# Side-chain swaps in a nanobody designed against Pcc1

The target was the transcription factor Pcc1 from Euryarchaeota.

Target sequence: MKDAHIEIVYIHEKAKDIERLLRIEEDSSPFYKTKSQIKTEGNILKIEIESEDIPALRGSFNTFMNWLMAIEEGMKL

Starting nanobody, numbered sequentially along the chain: QVQLVESGGGLVQAGGSLRLSCAASESISSFVDVGWFRQAPGPEREFVATILGKTNPPYYRNSVKGRFTISRDNAKNTVYLQMNNMKPEDTAVYYCAAIVDDETVRPSEYDYWGQGTQVTVSS

Predicted structure:
């Protein structure tokens, strides 16, 4: 049995607002074959992604990175 | 207790423009978030645009960036969605929504929703 995890740690004073936008994007574009969790504590945003399917894990990681790029541009971070 | 009423929907040709309005029964400056969502035929409601709190610029779904503009007029207590260069895939029922609690943000967790206004884009 294989299971792979990725954790993205993003540190910013607007971490809570970034989490809210990530959740909005995720709710509009649900993943299949992967599980994800988004948590914020203070200025620390953590995104955990898990899958038994490596291509799916790579796809979800790329999607979260694309969302972070869009959020940085939109919020002028 | 808060009421949101959308207006401005209708039929428009591809490439055309519409402006949606969302009138609120209470001051929109006191909401944590205000935003627009849409639902095409099918089960999923999708995000379109939002203004988070008072200090952030508007944020857009990637497919509408550069074409749609969310704004608000606090004096008129109204949120707007200006939709330009419209495409058939923009056809949907558009909903205005607001959040007064910032602990979790999800479409199903929005506190207040309008009744929706139909937007149809023909070829």
């Amino acid at each position: 049995m294989k299971d792979a995890h990725i954790e993205i740690v993003y540190i910013h004073e607007k971490a809570k607002d970034i989490e809210r936008l990530l959740r909005i994007e995720e709710d509009s574009s649900p993943f299949y074959k992967t599980k994800s969790q988004i948590k914020t504590e203070g200025n620390i945003l953590k995104i955990e992604i898990e899958s038994e399917d490596i291509p799916a894990l790579r796809g979800s990681f790329n999607t979260f990175m694309n969302w972070l790029m869009a959020i940085e541009e939109g919020m002028k971070l | 207790q808060v009421q949101l009423v959308e207006s401005g929907g209708g039929l428009v040709q591809a490439g055309g423009s519409l402006r949606l309005s969302c009138a609120a029964s209470e001051s929109i400056s006191s909401f944590v978030d205000v935003g627009w969502f849409r639902q095409a035929p099918g089960p999923e409601r999708e995000f379109v645009a939002t203004i988070l709190g008072k200090t952030n610029p508007p944020y857009y779904r990637n497919s509408v960036k550069g074409r749609f503009t969310i704004s608000r007029d606090n004096a008129k207590n109204t949120v707007y969605l200006q939709m330009n260069n419209m495409k058939p895939e923009d056809t949907a029922v558009y909903y205005c929504a607001a959040i007064v609690d910032d602990e979790t943000v999800r479409p199903s967790e929005y506190d207040y929703w309008g009744q929706g206004t139909q937007v149809t884009v023909s070829s």

All structures and effects on binding described here were predicted by computer, and none was measured.

## Mutant 1: D33S and P58F

With the starting nanobody as the template, D33S and P58F were predicted to be highly damaging. Asp33 in CDR1 had formed a salt bridge with target Arg20, while Pro58 in CDR2 only grazed target Gly74. The mutant could not be placed reliably on Pcc1. Serine lacks the charge for that bridge, although replacing the rigid proline may also have mattered.

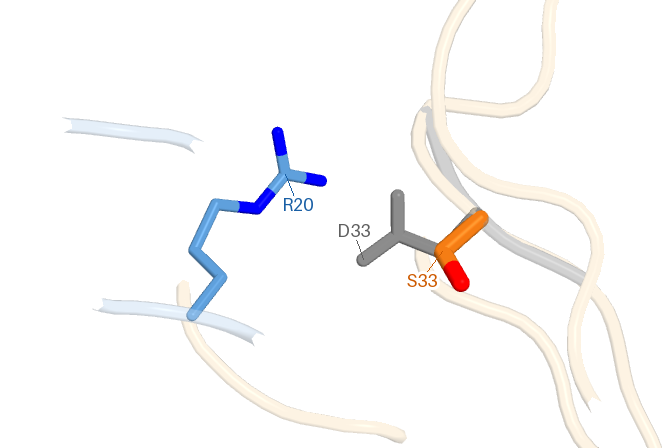
D33S beside target Arg20, overlaid on the template's pose, with the old side chain gray, the new one orange and target residues blue. Dashes in these pictures mark polar contacts in a single prediction; only those that persist from model to model count as bonds in the text.

## Mutant 2: L52F, V105N and Y110L

These three swaps were expected to reduce affinity sharply. Leu52 in CDR2 had rested against target Asp17, Arg20 and Leu21. In CDR3, Val105 lay on target Arg20 and Ile24, and Tyr110 brushed Ile24. No dependable binding mode emerged. Phenylalanine may have been too bulky at position 52, but its effect could not be separated from the others.

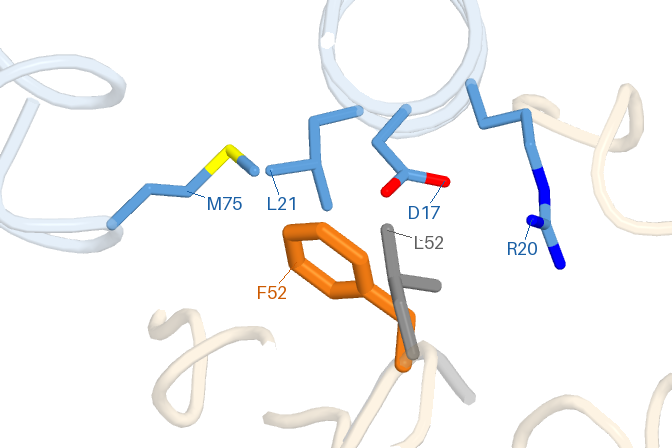
L52F overlaid on the template's pose, with target Asp17, Arg20, Leu21 and Met75.

## Mutant 3: T55I and Y59Q

The CDR2 pair T55I and Y59Q was predicted to be severely damaging. Thr55 had no consistent contact, but Tyr59 covered target Leu21, Glu25 and Ile71 and hydrogen-bonded to Glu25. The mutant's position was uncertain. Glutamine can donate a hydrogen bond but offers no broad aromatic face, making Y59Q the likelier cause.

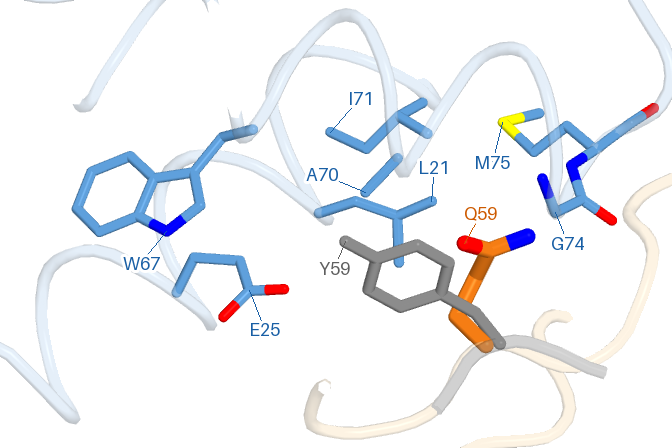
Y59Q overlaid on the template's pose, with target residues including Leu21, Glu25 and Ile71.

## Mutant 4: P57F and R106E

A large loss of affinity was expected from P57F with R106E. Pro57 in CDR2 had leaned on target Met75. Arg106 in CDR3 lay against target Asp27, close to the like charge of target Arg23. Glutamate might have relieved that repulsion only to create another with Asp27, while phenylalanine might have altered the CDR2 loop. No credible complex was available to test either idea.

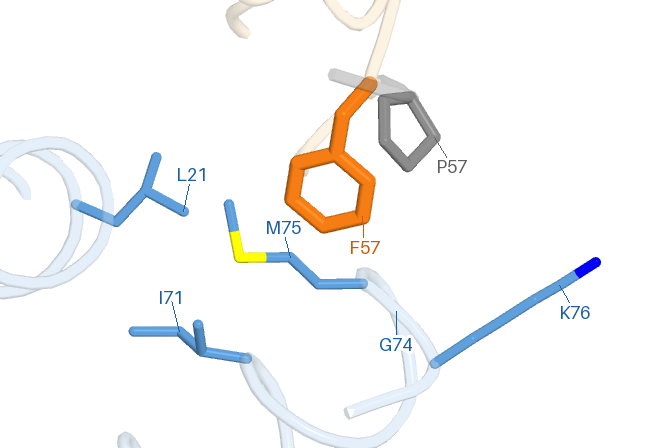
P57F with target residues including Gly74, Met75 and Lys76.

## Mutant 5: T55Y, D102V and E103L

This combination was predicted to be very damaging. Thr55 had no regular partner, and the two CDR3 acids only skimmed the target, Asp102 at Lys16 and Arg20 and Glu103 at Lys16. The mutant found no well-defined position, a result that such faint contacts did not explain.

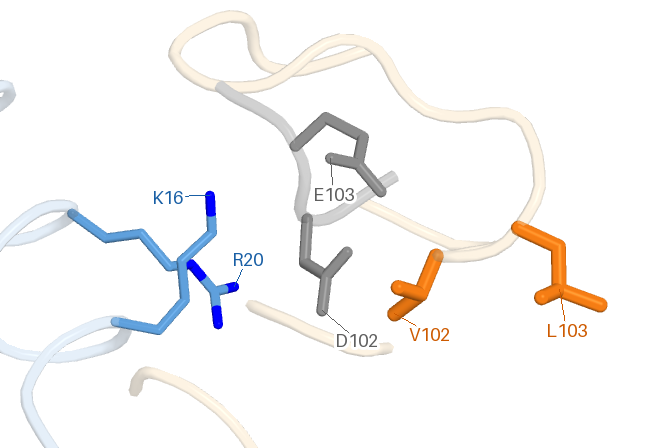
D102V and E103L overlaid on the template's pose, with target Lys16 and Arg20.

## Mutant 6: P58Q, D102N and V105W

Affinity was expected to fall steeply with P58Q, D102N and V105W. Pro58 and Asp102 had been marginal contacts, whereas Val105 sat directly on target Arg20 and Ile24. The much larger tryptophan may have crowded that helix, but the docking was too uncertain to show it.

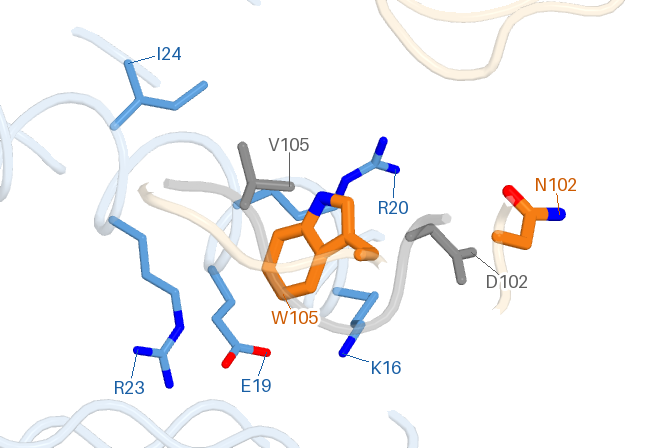
V105W and D102N overlaid on the template's pose, with target residues including Lys16, Arg20 and Ile24.

## Mutant 7: V34M and N56D

V34M with N56D was predicted to be damaging. Val34 in CDR1 made no lasting contact, while Asn56 in CDR2 hydrogen-bonded to target Lys14 and Asp17. The mutant lacked a trustworthy placement. Aspartate has no amide hydrogen to donate and would bring a negative charge beside Asp17, a plausible explanation, although V34M may have contributed.

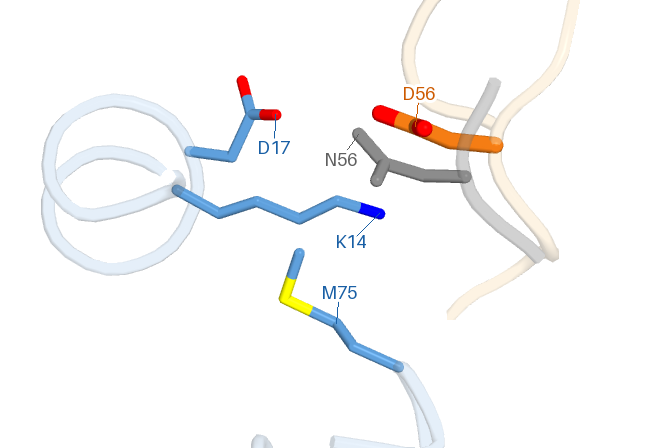
N56D with target Lys14, Asp17 and Met75.

## Mutant 8: V32I and E103S

These swaps were predicted to be tolerated, with essentially no change. Ile32 in CDR1 grazed target Arg20 just as valine had, and Ser103 gave up a faint contact with target Lys16. Framework Glu44 newly met target Pro30. Both swapped positions appeared peripheral, and the starting nanobody remained the template.

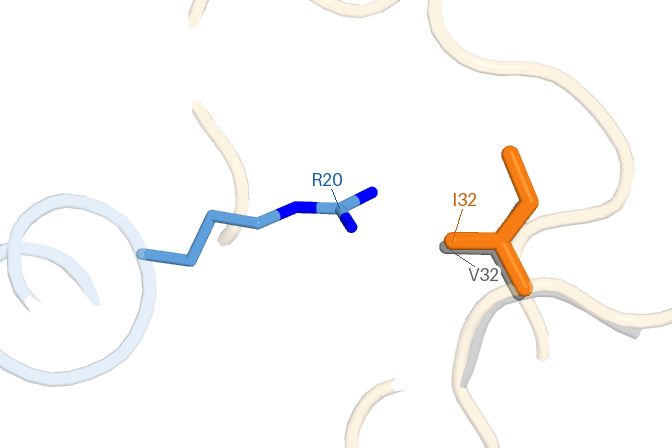
V32I beside target Arg20.

## Mutant 9: V32Q and P58S

V32Q and P58S were expected to reduce affinity greatly. Val32 had only brushed target Arg20, and Pro58 target Gly74, so direct contacts did not account for the loss of a reliable binding mode. All three mutants lacking Pro58 had fared poorly, suggesting a role in loop shape, but each carried other swaps.

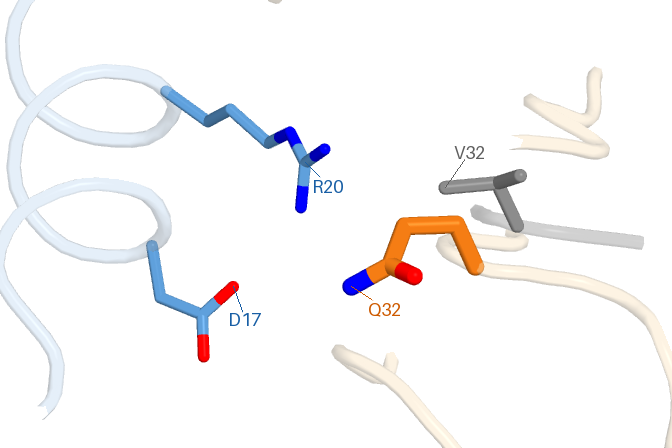
V32Q with target Asp17 and Arg20.

## Mutant 10: T50Y and V105T

The pair T50Y and V105T was predicted to be advantageous. Thr50 in CDR2 had scarcely reached target Leu21 and Ile24, whereas Tyr50 settled against Ile24. Thr105 gave up valine's packing on target Arg20 and Ile24, making only light contact with Lys16, Arg20 and Arg23. The aromatic ring may have covered the hydrophobic Ile24 more effectively, though neither swap was tried alone. This mutant became the template.

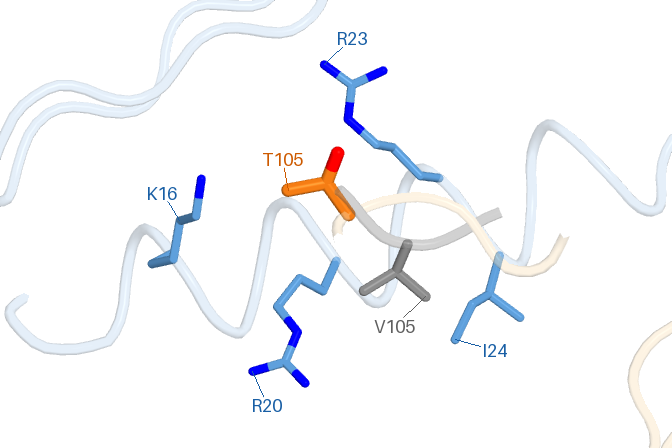
V105T with target Lys16, Arg20, Arg23 and Ile24.

## Mutant 11: Y59W and P107A

On the new template, Y59W with P107A was predicted to be highly damaging. Tyr59 had spanned target Leu21, Glu25, Ala70 and Ile71, and Pro107 in CDR3 lay on target Ile24 and Asp27. The mutant could not be docked convincingly. Tryptophan is aromatic but larger and lacks the hydroxyl suited to Glu25, while alanine offers less surface and rigidity than proline.

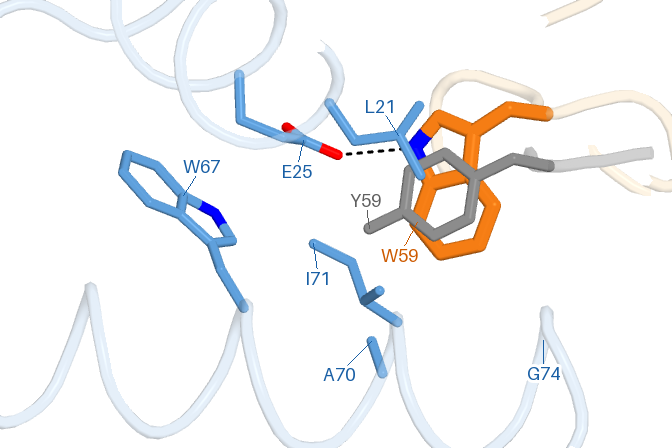
Y59W with target residues including Leu21, Glu25, Ala70 and Ile71.

## Mutant 12: Y59I, I99M and Y110G

These swaps were expected to reduce affinity substantially, and they left the binding mode unresolved. In CDR3, Ile99 had only skimmed target Arg20, and Tyr110 target Ile24. The clearest chemical loss was at position 59, where isoleucine is hydrophobic but cannot hydrogen-bond to target Glu25. Glycine might also have loosened CDR3.

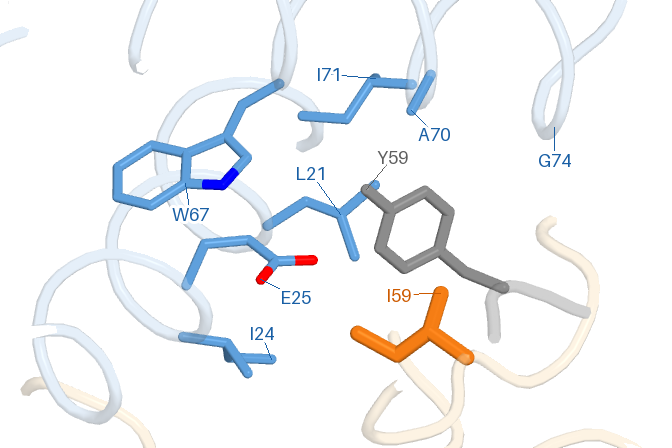
Y59I with target residues including Leu21, Glu25, Ala70 and Ile71.

## Mutant 13: L52K

L52K alone was predicted to be severely damaging. Leucine had nestled against target Asp17, Arg20 and Leu21, and the lysine mutant had no dependable placement. Although Asp17 might seem an inviting partner, a long, charged side chain probably fitted poorly beside the positive Arg20 and nonpolar Leu21.

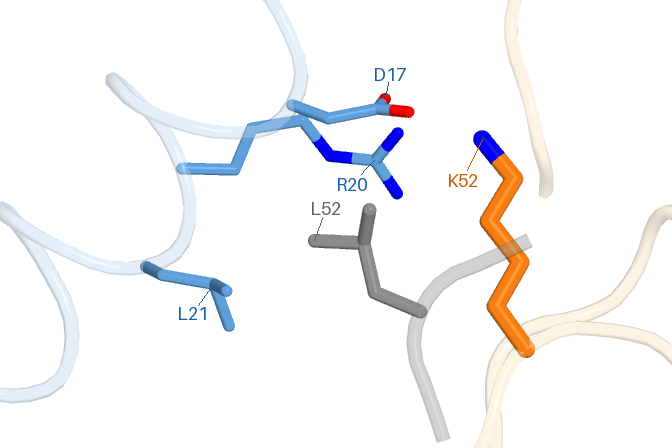
L52K overlaid on the template's pose, with target Asp17, Arg20 and Leu21.

## Mutant 14: N56H, P57E and Y110W

A marked drop in affinity was expected for this trio. Asn56 had hydrogen-bonded to target Lys14 and Asp17, Pro57 rested on target Met75 and Lys76, and Tyr110 brushed target Ile24. No convincing complex formed in the model. Changing two adjacent CDR2 residues may have disturbed both the hydrogen bonds and the packing, but the blame could not be apportioned.

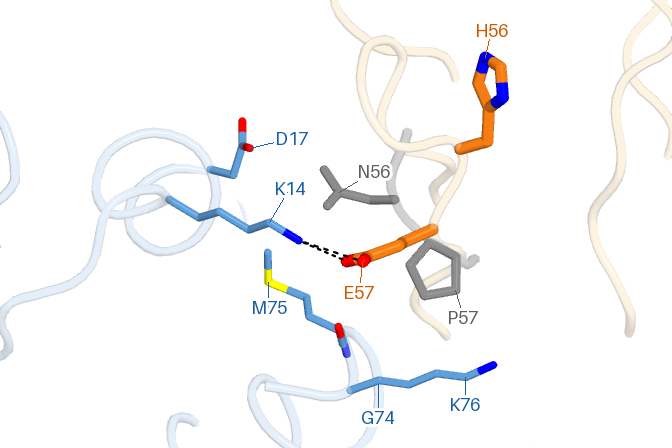
P57E and N56H with target residues including Lys14, Asp17, Met75 and Lys76.

## Mutant 15: N56V

The single swap N56V was predicted to be very damaging. Valine's side chain cannot make asparagine's hydrogen bonds to target Lys14 and Asp17, and the mutant's position became uncertain. Together with the aspartate and histidine results, this suggested a need for a small, neutral amide that both donates and accepts hydrogen bonds.

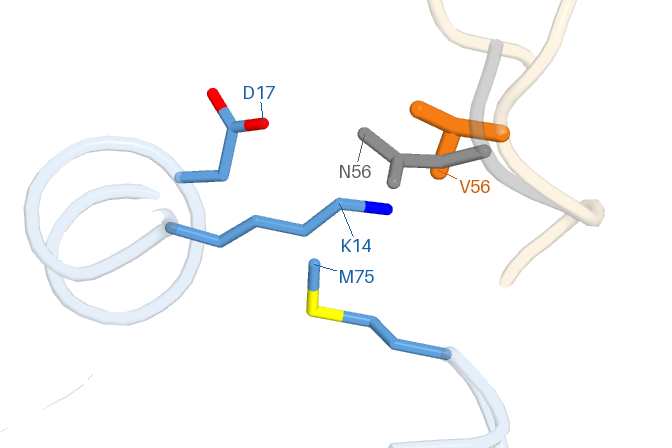
N56V overlaid on the template's pose, with target Lys14, Asp17 and Met75.

## Mutant 16: L52V

L52V was expected to enhance affinity. Val52 kept the same target partners as leucine, namely Asp17, Arg20 and Leu21, so no new contact explained the gain. A shorter nonpolar side chain may simply have fitted better, consistent with the poor results for lysine and the phenylalanine-containing mutant. L52V joined T50Y and V105T in the template.

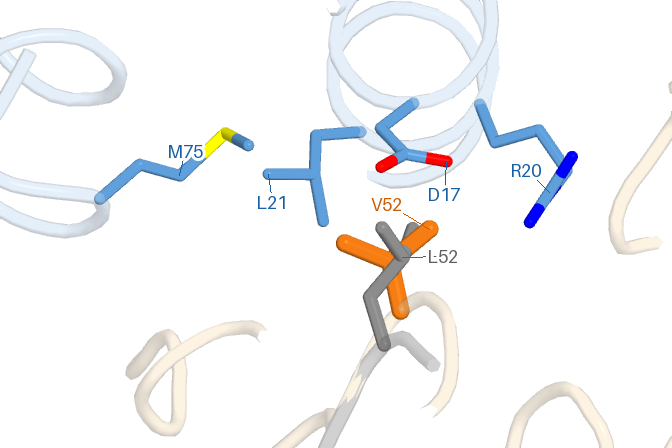
L52V with target Asp17, Arg20, Leu21 and Met75.

## Mutant 17: Y59V and T104D

Y59V with T104D was predicted to be strongly damaging, and no reliable docking was found. Thr104 in CDR3 had only grazed target Arg20. Valine at position 59 could neither span the surface from target Leu21 to Ile71 nor hydrogen-bond to Glu25. Every mutant lacking Tyr59 had done badly, though always with accompanying swaps.

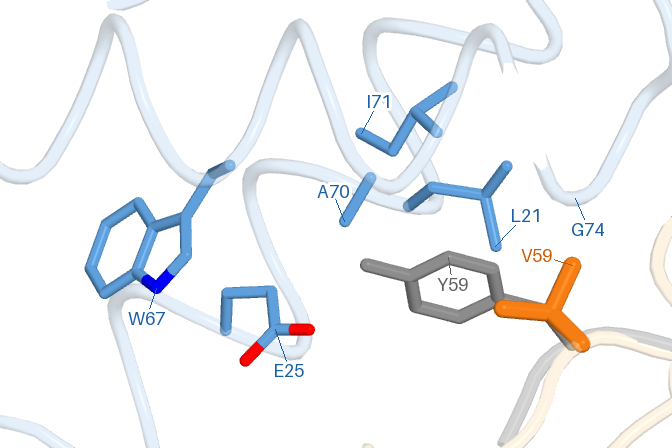
Y59V with target residues including Leu21, Glu25, Ala70 and Ile71.

## Mutant 18: D102P, E109W and Y110P

These three CDR3 swaps were predicted to be advantageous. Neither Asp102 nor Glu109 had held a consistent contact in the template. Pro102 now lay against target Arg20, while Trp109 covered target Ile24 and Asp27 and hydrogen-bonded to Asp27. Pro110 brushed Ile24 as tyrosine had. Elsewhere, framework Phe37 reached target Ile24, and Val52 reached target Met75.

Tryptophan's broad ring and hydrogen-bond donor seemed well matched to neighboring hydrophobic and acidic residues, and the prolines may have stiffened the loop. The credit belonged to the set, and all three entered the template.

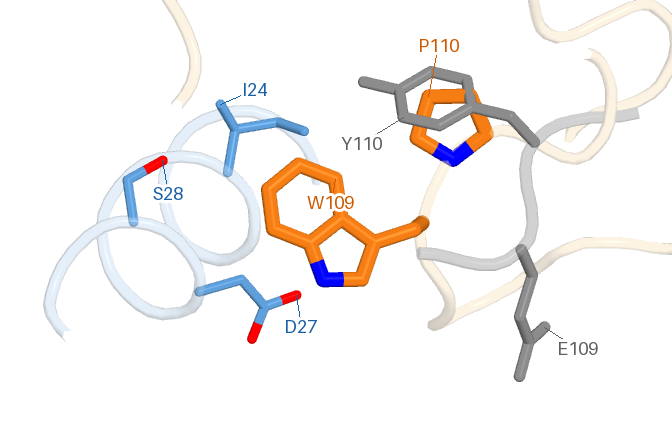
E109W and Y110P with target Ile24, Asp27 and Ser28.

## Mutant 19: V52L, N56D and W109E

This combination was expected to reduce affinity sharply. Leu52 kept target Asp17, Arg20 and Leu21 but lost Met75. Asp56 lost the hydrogen bonds to target Lys14 and Asp17 and the contact with Met75, and placed its charge near Asp17. Glu109 retained none of tryptophan's contacts.

Elsewhere, Tyr50 left target Leu21 and Pro57 left target Met75. Pro107 gained target Arg20 and Ile24, but Arg106 approached the like-charged target Arg23. Lost packing and charge repulsion probably acted together, and the template was kept.

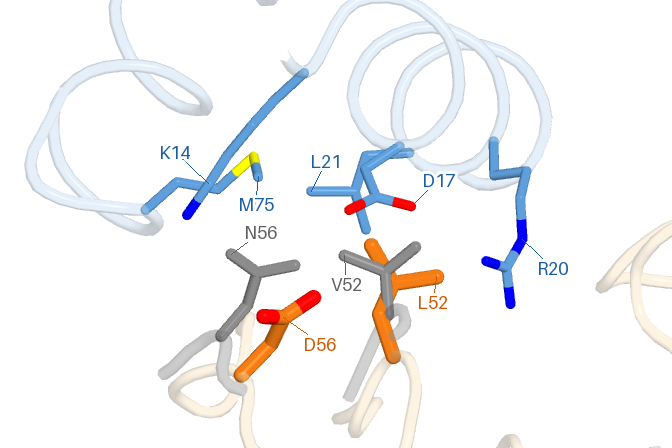
V52L and N56D with target Lys14, Asp17, Arg20, Leu21 and Met75.

## What the predictions favored against Pcc1

The best design was mutant 18, carrying T50Y, L52V, D102P, V105T, E109W and Y110P. Its interface was modelled with confidence, and its predicted binding was far better than that of the starting nanobody.

Final sequence: QVQLVESGGGLVQAGGSLRLSCAASESISSFVDVGWFRQAPGPEREFVAYIVGKTNPPYYRNSVKGRFTISRDNAKNTVYLQMNNMKPEDTAVYYCAAIVDPETTRPSWPDYWGQGTQVTVSS

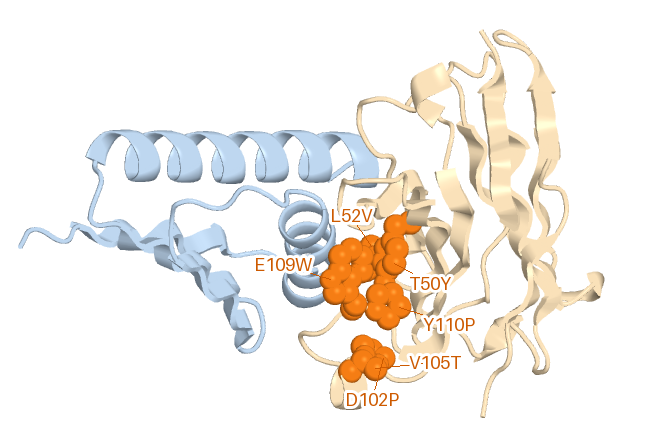
The final complex, with the target pale blue, the nanobody pale orange and side chains that differ from the start as orange spheres.

The predictions favored aromatic cover for the target's hydrophobic Leu21 and Ile24. Binder Phe37, Phe47, Tyr50 and Trp109 all met Ile24, while Tyr59 stretched from Leu21 to Ala70 and Ile71. Tyr59 and Trp109 also donated hydrogen bonds to target Glu25 and Asp27, respectively.

The clearest preferences, supported by single swaps, were for a small nonpolar residue at binder position 52 and asparagine at 56. Target Arg20 was met by an acid at binder position 33 and by Pro102, and binder Pro57 lay on target Met75 and Lys76. The framework added a backbone hydrogen bond between Phe47 and target Ser28, packing of Glu46 on Ser28, and a salt bridge from Lys65 to target Glu73.

The predictions argued against lysine or added bulk at binder position 52 and against a hydrophobic or acidic residue at 56. On the weaker evidence of combined swaps, they also disfavored replacing Asp33, Pro57, Pro58 or Tyr59.